Reading a nanobody interface with V-type ATP synthase subunit F

The target, V-type ATP synthase subunit F from a Thermoplasmata archaeon: MPDTMKESARTVVLGERELAIGFRLVGLKDVIEVTEATAAKEFQRVMGSGEFGLVIASQSIRLQLTEAQRAHADASLRPLVVFVPTPSGAYDVEGIDALAKRVLGVSLSVPT

The starting binder, a nanobody of 124 residues: QVQLQESGGGLVQAGGSLRLSCAASGRTISTFNMGWFRQAPGKEREFVAAIMASDGSTYDADSVKGRFAISRDNAKNTVYLQMNSLKPEDTAVYYCAAFDTSGSPGFFGAKPYWGQGTQVTVSS

A model of the two together, with the target as the first chain:
């Protein structure tokens, strides 16, 4: 069904407070703020939920995953997982806008 | 086409208070995410506080937590920054920004509209 494909194309951001605030400002609705204590758990919940087609996660989350979990994330096509570093000046709105454009451009250019 | 005008800046002693206003014209900003940013000489512009249009949730930078509060008055098409317990480190030009996110769900590229800024100087 076409509607099932659209709902599976949802994007979620998982990140520390600074990254999360920046993505919320530019209009992303599914944003989960994580801490060191919650990052791996929230990431795995998101990966298993079936709700998302694209996951944008801070690089710090990748460091907290096991080797097997990183391999799974790297191989995943749905959701597609992108790990992003915090750009210099993460509160710089133009830096956040550029990062969002790059990540969405990658997602939009991925063949189905 | 939104124009933003900040006001309420000035010189204040450390420990004092100021309230900044950001009056919007051209369009109603009730559906915009709004933010305050600041830039000290020789430094990058930094985030201060934000308020979400969707649910009124607010966020603030750690450096101002507990001292600054953002609010909005949709009837006046205006956003405020209440600044208490001011420190010399808060000296900066303060900018209001409006993010129009009404175009499409999930799209980035909401280019912010910026005000011209208002100077806040905190003397010790």
């Amino acid at each position: 069904m076409p509607d099932t494909m659209k709902e599976s194309a949802r994007t979620v951001v998982l990140g520390e407070r600074e990254l999360a605030i920046g993505f919320r400002l530019v209009g992303l609705k599914d944003v989960i703020e994580v801490t060191e204590a919650t990052a791996a758990k929230e990431f795995q919940r998101v990966m298993g939920s079936g709700e998302f087609g694209l996951v944008i996660a801070s690089q710090s989350i990748r460091l907290q995953l096991t080797e097997a979990q990183r391999a799974h994330a790297d191989a995943s096509l749905r959701p597609l997982v992108v790990f992003v570093p915090t750009p210099s000046g993460a509160y710089d709105v133009e830096g956040i806008d550029a990062l969002a454009k790059r990540v969405l451009g990658v997602s939009l250019s991925v063949p189905t | 086409q939104v124009q933003l005008q900040e006001s309420g800046g000035g010189l204040v002693q450390a420990g004092g208070s100021l309230r900044l206003s950001c009056a919007a014209s051209g369009r109603t900003i009730s559906t915009f995410n709004m933010g305050w940013f600041r830039q000290a000489p020789g430094k990058e512009r930094e985030f201060v506080a934000a308020i979400m249009a969707s649910d009124g949730s607010t966020y603030d930078a750690d450096s101002v937590k507990g001292r600054f509060a953002i609010s909005r008055d949709n009837a006046k098409n205006t956003v405020y920054l209440q600044m208490n317990s001011l420190k010399p480190e808060d000296t900066a030009v303060y900018y209001c920004a409006a993010f129009d996110t009404s175009g499409s769900p999930g799209f980035f590229g909401a280019k912010p509209y910026w005000g011209q800024g208002t100077q806040v100087t905190v003397s010790s």

Numbering runs sequentially along each chain, without an antibody scheme. All structures and outcomes here are computed, so any statement about binding is a prediction and has not been measured.

The site includes a helical stretch of the target bearing R17, I21, R24 and L25, the adjoining V26, G27 and L28, and a second region running from Y91 to L104. The binder's CDR1 and CDR2 meet the first stretch, its CDR3 spans both regions, and its framework contributes F37, F47, D60 and D62. Each mutant is built from and compared with the template, the highest-ranked design up to that point. At the outset, this is the starting binder.

What happens with A50→M, in the binder's CDR2?

Result: The mutant ranks lower. Alanine rests against target L25, and methionine reaches target R24 as well. Binder F37 also picks up L25, but binder M52 loses it, and binder Y59 loses its hydrogen bond to R24. The longer side chain seems to gain its contacts at its neighbours' expense, and A50 stays.

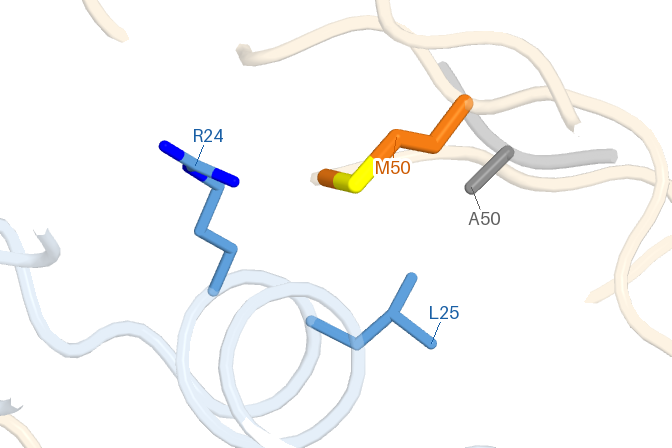
A50→M beside target R24 and L25, with the old side chain gray, the new one orange and target residues blue. Here and below, any dashes link polar atoms that lie close in one sampled model; only those that persist from model to model count as bonds in the text.

How does M52→Y, also in CDR2, fare?

Result: It ranks lower than the template. Methionine lies across target R24 and L25, whereas the tyrosine mutant cannot be placed reliably on the target. A flexible chain may follow this helical surface more easily than a rigid ring can. M52 is kept.

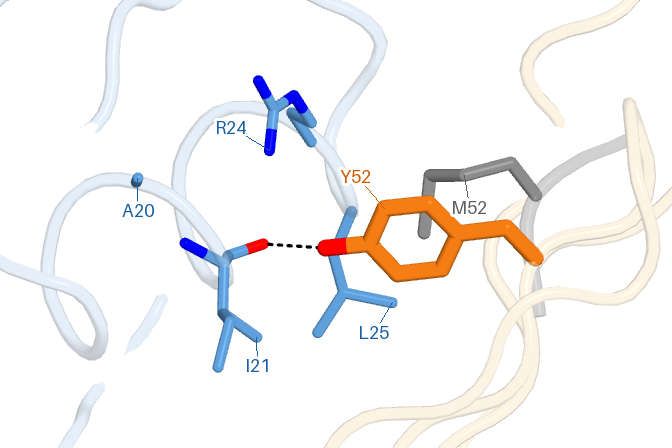
M52→Y near target A20, I21, R24 and L25.

What about Y59→S in CDR2, together with A110→R in CDR3?

Result: The ranking is about level. Tyrosine contacts target I21 and R24 and hydrogen-bonds to the latter, while serine keeps only I21. Alanine 110 grazes target V26 and D97, and arginine finds no lasting partner. Meanwhile, binder F99 gains target V26, and binder W114 settles against target E94 with a hydrogen bond. Gains may offset losses, but the two substitutions cannot be judged separately, and neither is adopted.

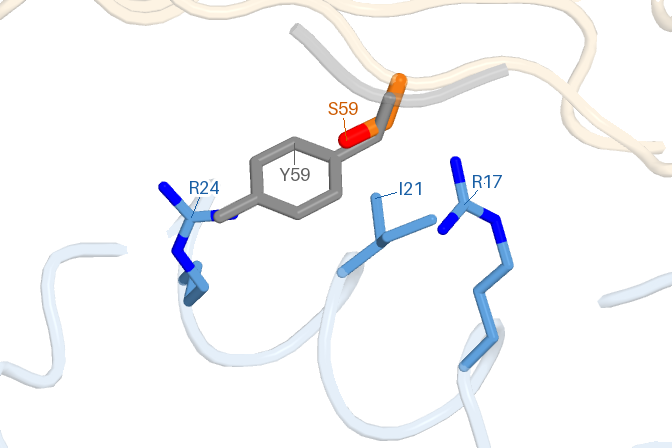
Y59→S with target R17, I21 and R24.

What does T101→N do in CDR3?

Result: The mutant holds roughly the same rank. Threonine sits against target G27, while asparagine only brushes target L25, V26 and G27. Binder W114 gains a hydrogen bond to target E94. Threonine's particular fit appears to matter little, and the template is unchanged.

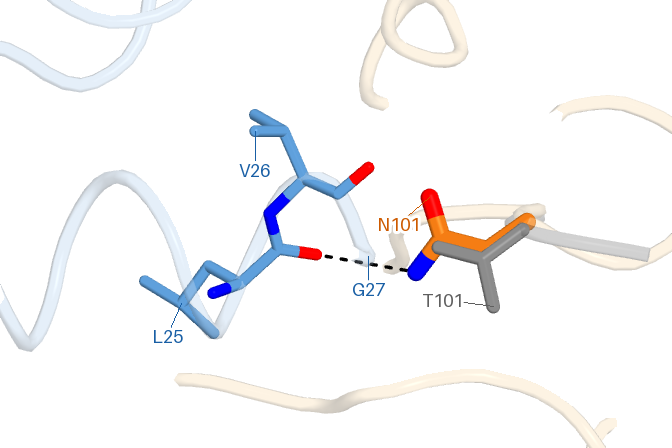
T101→N alongside target L25, V26 and G27.

And T101→H at the same position?

Result: The ranking hardly moves. Histidine keeps the contact with target G27 and extends to target V26. There seems to be room for a polar ring here, though the added contact brings no predicted benefit. T101 remains.

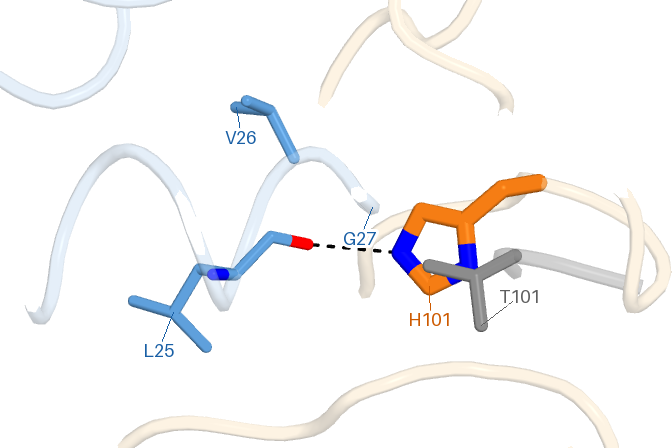
T101→H alongside target L25, V26 and G27.

How does the binder respond to M52→H in CDR2?

Result: It ranks far lower. Methionine's fit against target R24 and L25 gives way to a complex with no dependable arrangement. Histidine, like tyrosine, is a rigid ring with polar atoms, and probably makes a poor cover for a leucine and the hydrocarbon stem of an arginine. M52 stays.

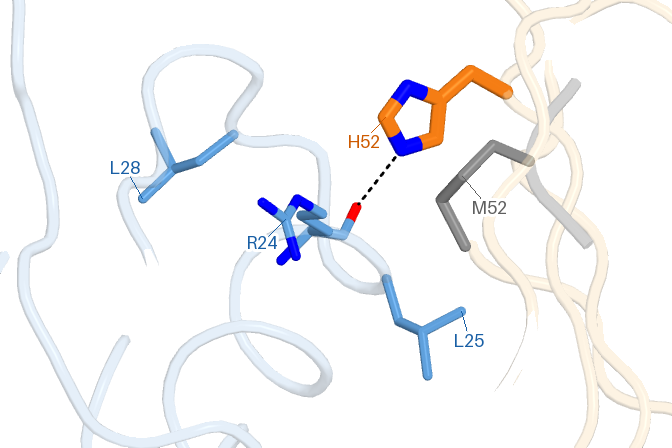
M52→H near target R24, L25 and L28.

What follows from Y59→R in CDR2?

Result: This mutant ranks far below the template. Tyrosine lies against target I21 and R24, but with arginine the binder's position becomes uncertain. The new positive charge would sit near target R17 and R24, so repulsion is a plausible cause. Y59 is retained.

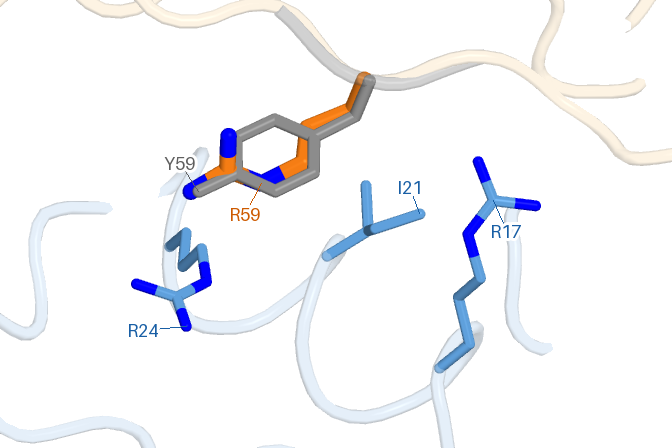
Y59→R, laid onto the template's pose, with target R17, I21 and R24.

Where does N33→V in CDR1, paired with T101→I in CDR3, land?

Result: The pair ranks much lower. In the template, N33 hydrogen-bonds to the backbone of target R24 and L25, and T101 touches target G27. The mutant yields no trustworthy arrangement. Valine's side chain cannot make those hydrogen bonds, which makes it a suspect, although isoleucine may share the blame. Both are discarded.

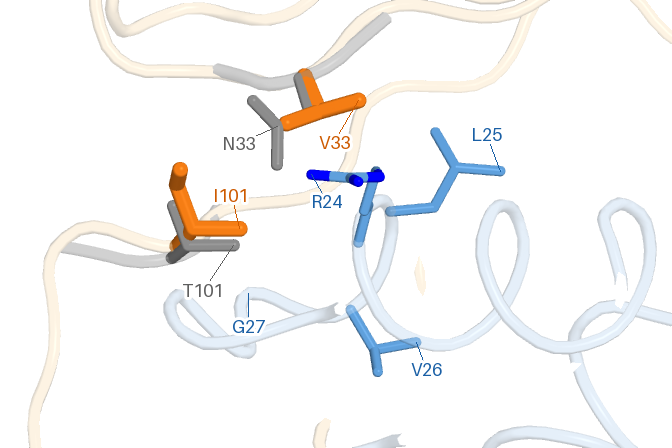
N33→V and T101→I, laid onto the template's pose, with target R24, L25, V26 and G27.

What does N33→F do on its own?

Result: It too ranks far lower, and the model cannot settle on a placement. Backbone carbonyls near the end of a helix often need a hydrogen-bond donor, which asparagine can supply at target R24 and L25. Neither phenylalanine nor valine has one in its side chain, suggesting that this position calls for polar chemistry. N33 stays.

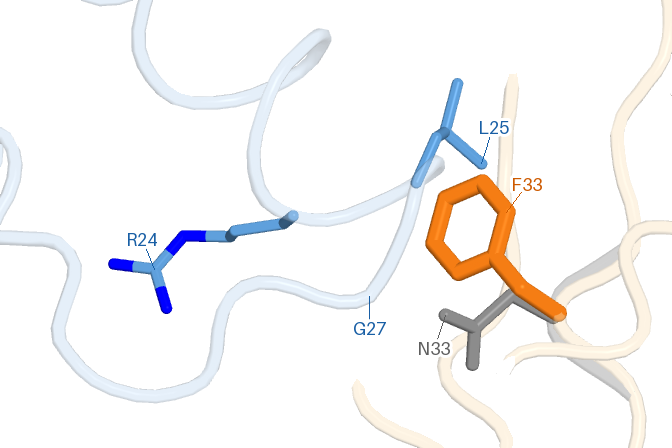
N33→F, laid onto the template's pose, with target R24, L25 and G27.

How do Y59→F in CDR2 and G109→S in CDR3 fare together?

Result: The mutant ranks about even with the template. Phenylalanine still covers target I21 and R24, but lacks tyrosine's hydrogen bond to R24. Glycine's backbone hydrogen bond to target D97 also goes, and serine makes no consistent contact in its place. Neither bond appears essential, at least in this combination. The template stands.

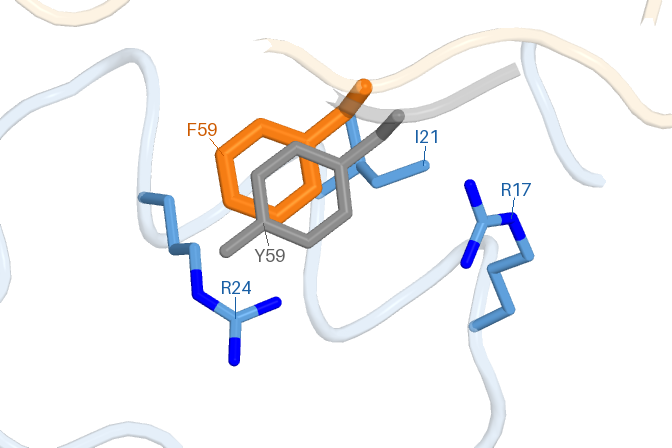
Y59→F with target R17, I21 and R24.

What is the effect of A50→L in CDR2?

Result: The mutant ranks far lower. Alanine's small methyl group meets target L25, whereas leucine leaves the complex without a reliable geometry. Taken with methionine, this suggests a tight space, in which a branched side chain is even harder to accommodate than a flexible one. A50 is kept.

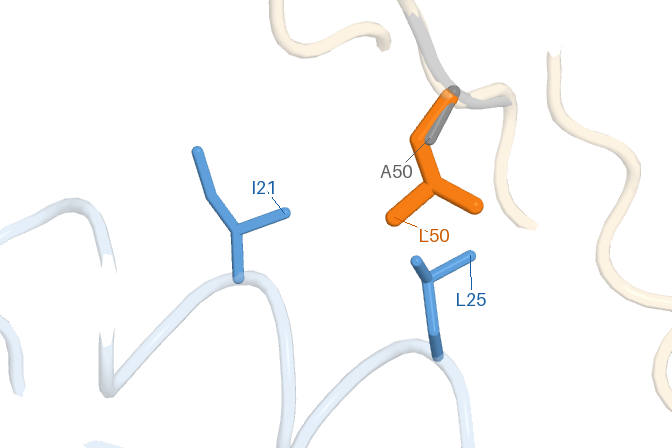
A50→L, laid onto the template's pose, with target I21 and L25.

What about G106→D in CDR3?

Result: Its rank is essentially unchanged. Glycine only skims target L28, and aspartate has no persistent contact. Elsewhere, binder F99 gains target V26, while binder D62 comes close to the similarly charged target E18. Position 106 seems peripheral, and the substitution is not taken forward.

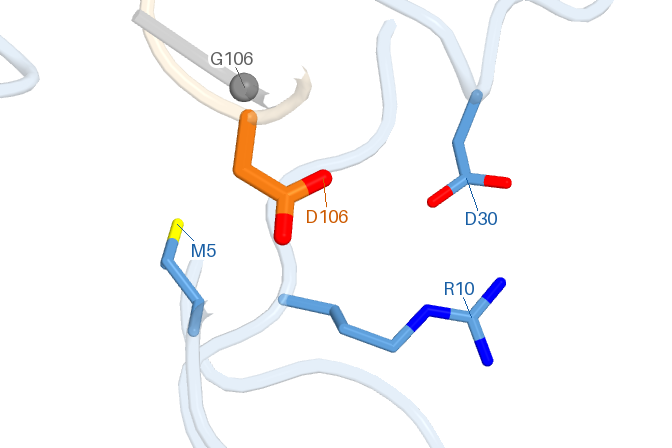
G106→D with target M5, R10 and D30.

How does F99→L in CDR3 turn out?

Result: It ranks far beneath the template. Phenylalanine bridges target L25 and V93, linking the two parts of the site, and the leucine mutant has no well-defined placement. Leucine is also hydrophobic, so the ring's reach and flat shape are probably what is missed. F99 remains.

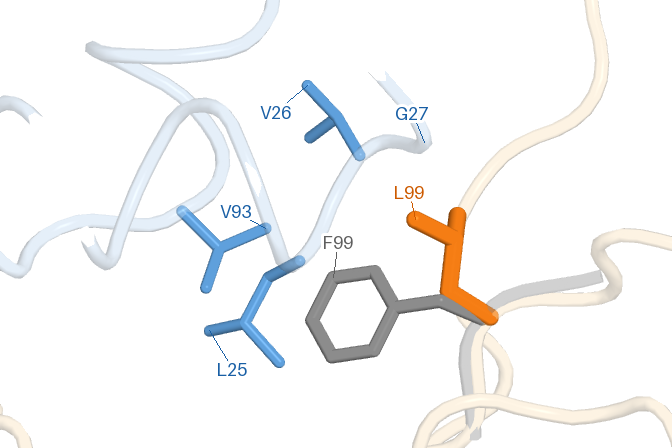
F99→L, laid onto the template's pose, with target L25, V26, G27 and V93.

What happens with P112→I in CDR3?

Result: The mutant ranks higher. Proline touches target V93, whereas isoleucine lies against target E94 and D97. The backbone of binder A110 gains a hydrogen bond to target K101, and binder W114 gains one to target E94. Removing proline's constraint may let the loop settle more closely along this helix, with isoleucine meeting the carbon portions of the acidic side chains. This mutant becomes the template.

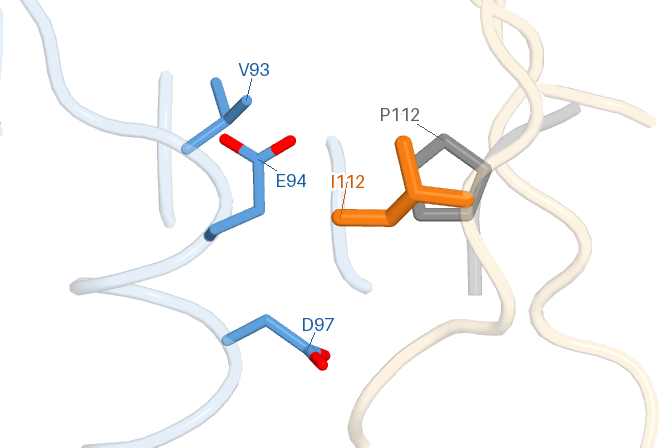
P112→I with target V93, E94 and D97.

With I112 in place, what do F108→T and A110→S do in CDR3?

Result: Together they rank higher. Phenylalanine's contact with target L104 goes, and threonine just grazes target K101. Serine keeps alanine's contact with target V26 and its backbone hydrogen bond to target D97, loses the backbone bond to K101, and adds a side-chain bond to D97. A small hydroxyl suits a neighbouring carboxylate, but the gain cannot be assigned to either substitution alone. Both join I112 in the template.

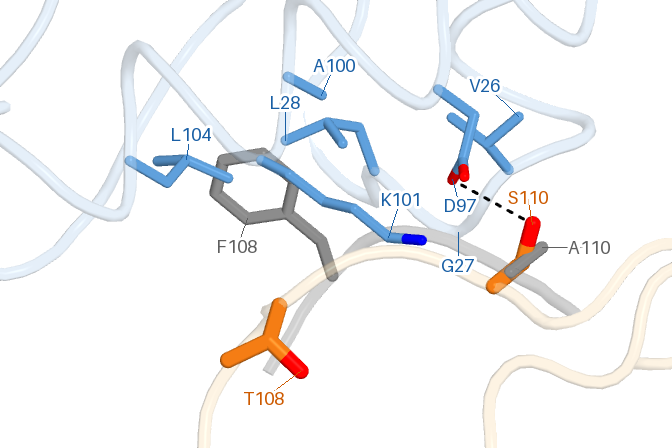
F108→T and A110→S with target V26, D97, A100, K101 and L104.

How does Y59→E in CDR2 compare with this template?

Result: It ranks lower. Glutamate keeps contact with target I21 and replaces tyrosine's packing and hydrogen bond at target R24 with salt bridges to R17 and R24. Those attractive-looking contacts do not explain the drop. One possibility is the cost of stripping water from a charge beside I21, which would fit both charged replacements faring worse than the neutral ones. Y59 stays.

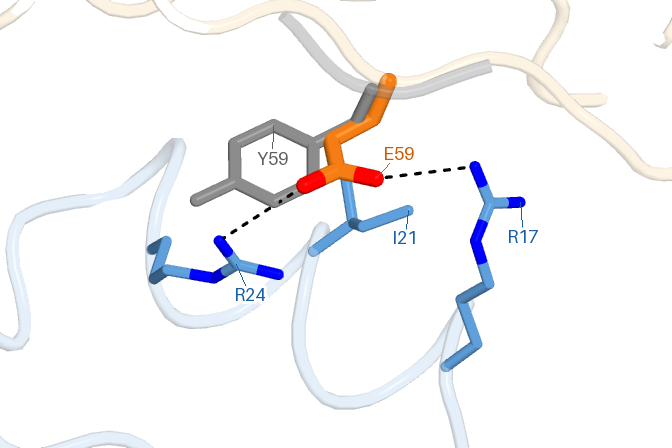
Y59→E with target R17, I21 and R24.

What comes of F99→I combined with S110→W, both in CDR3?

Result: The combination ranks far lower. Phenylalanine now spans target L25, V26 and V93, while isoleucine reaches only L25. Tryptophan spreads over target V26, D97, A100 and K101 and hydrogen-bonds to D97, though serine's backbone bond is lost. Binder R45 gains a salt bridge with target D92, binder E46 meets target A90, and binder N33 stops nestling against target L25. The new contacts apparently fail to make up for the lost ones, and neither substitution is kept.

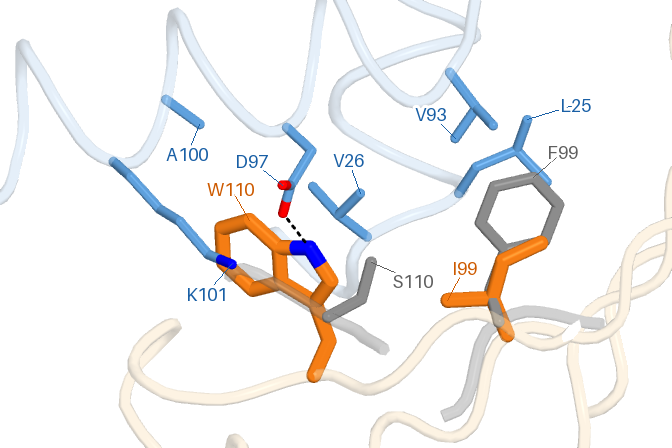
F99→I and S110→W with target L25, V26, V93, D97, A100 and K101.

What does F99→S do in CDR3?

Result: The mutant ranks much lower. Serine hydrogen-bonds to the backbone of target L25, but gives up the ring's contacts with target L25, V26 and V93. Although binder F37 gains L25, binder A50 loses it, and binder T101 and S110 both lose V26. As with leucine and isoleucine, a smaller side chain seems unable to fill this hydrophobic junction. F99 is retained.

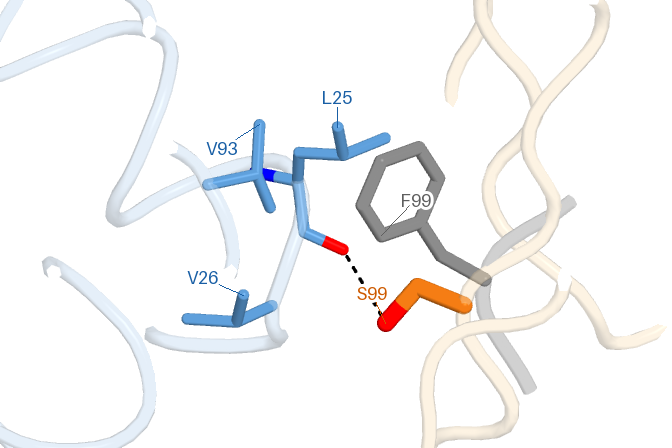
F99→S with target L25, V26 and V93.

And how does S110→W fare alone?

Result: It ranks lower. Tryptophan contacts target V26, A100 and V106, but serine's hydrogen bonds to target D97 disappear and the binder shifts position. Binder F107 loses target A100, and binder W114 loses its hydrogen bond to target E94. The bulky ring probably displaces the loop. This drop is smaller than with F99→I included, suggesting that isoleucine adds its own penalty. S110 stays.

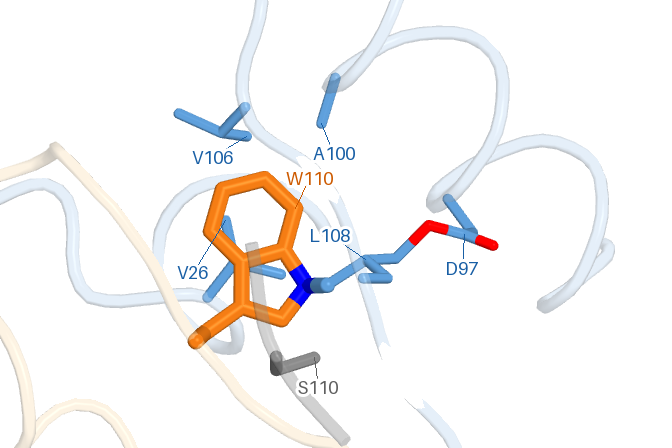
S110→W with target V26, D97, A100, V106 and L108.

The best design overall carries F108→T, A110→S and P112→I. It ranks far higher than the starting binder, and its predicted interface is moderately confident.

Its sequence: QVQLQESGGGLVQAGGSLRLSCAASGRTISTFNMGWFRQAPGKEREFVAAIMASDGSTYDADSVKGRFAISRDNAKNTVYLQMNSLKPEDTAVYYCAAFDTSGSPGFTGSKIYWGQGTQVTVSS

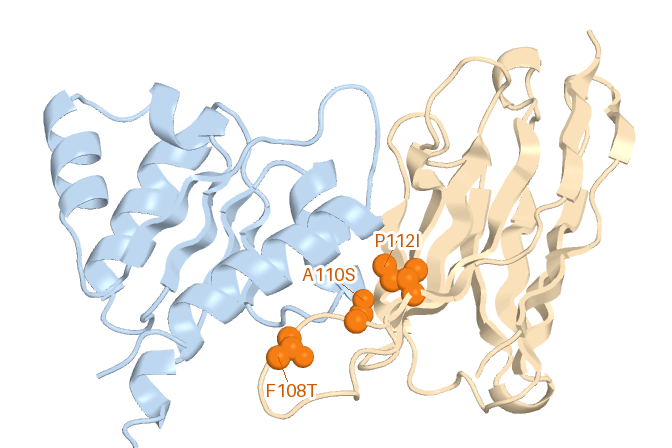
The whole final complex, with the target pale blue, the binder pale orange and side chains that differ from the start as orange spheres.

What, then, does this target want from a binder? Around target R24 and L25, the predictions favor a hydrogen-bond donor at binder N33, a small side chain at A50 and a flexible, nonpolar one at M52. They favor an aromatic ring at binder F99 to join target L25, V26 and V93, and an uncharged residue at binder position 59, beside target I21 and R24.

Along the target's E94 and D97, they favor isoleucine over proline at binder position 112, and serine at 110 in company with threonine at 108. The final model also has binder F107 covering target V26 to L28, A100 and L104, binder F37, F47 and W114 covering target I21, Y91, V93 and E94 between them, and binder D60 and D62 engaging target R17, although no mutant tests these residues.

Binder positions 101 and 106 tolerate the polar replacements tried, without gain. The predictions argue against hydrophobic replacements at 33, added bulk at 50, rings at 52, charge at 59, smaller side chains at 99 and tryptophan at 110, even when the substitution creates new contacts.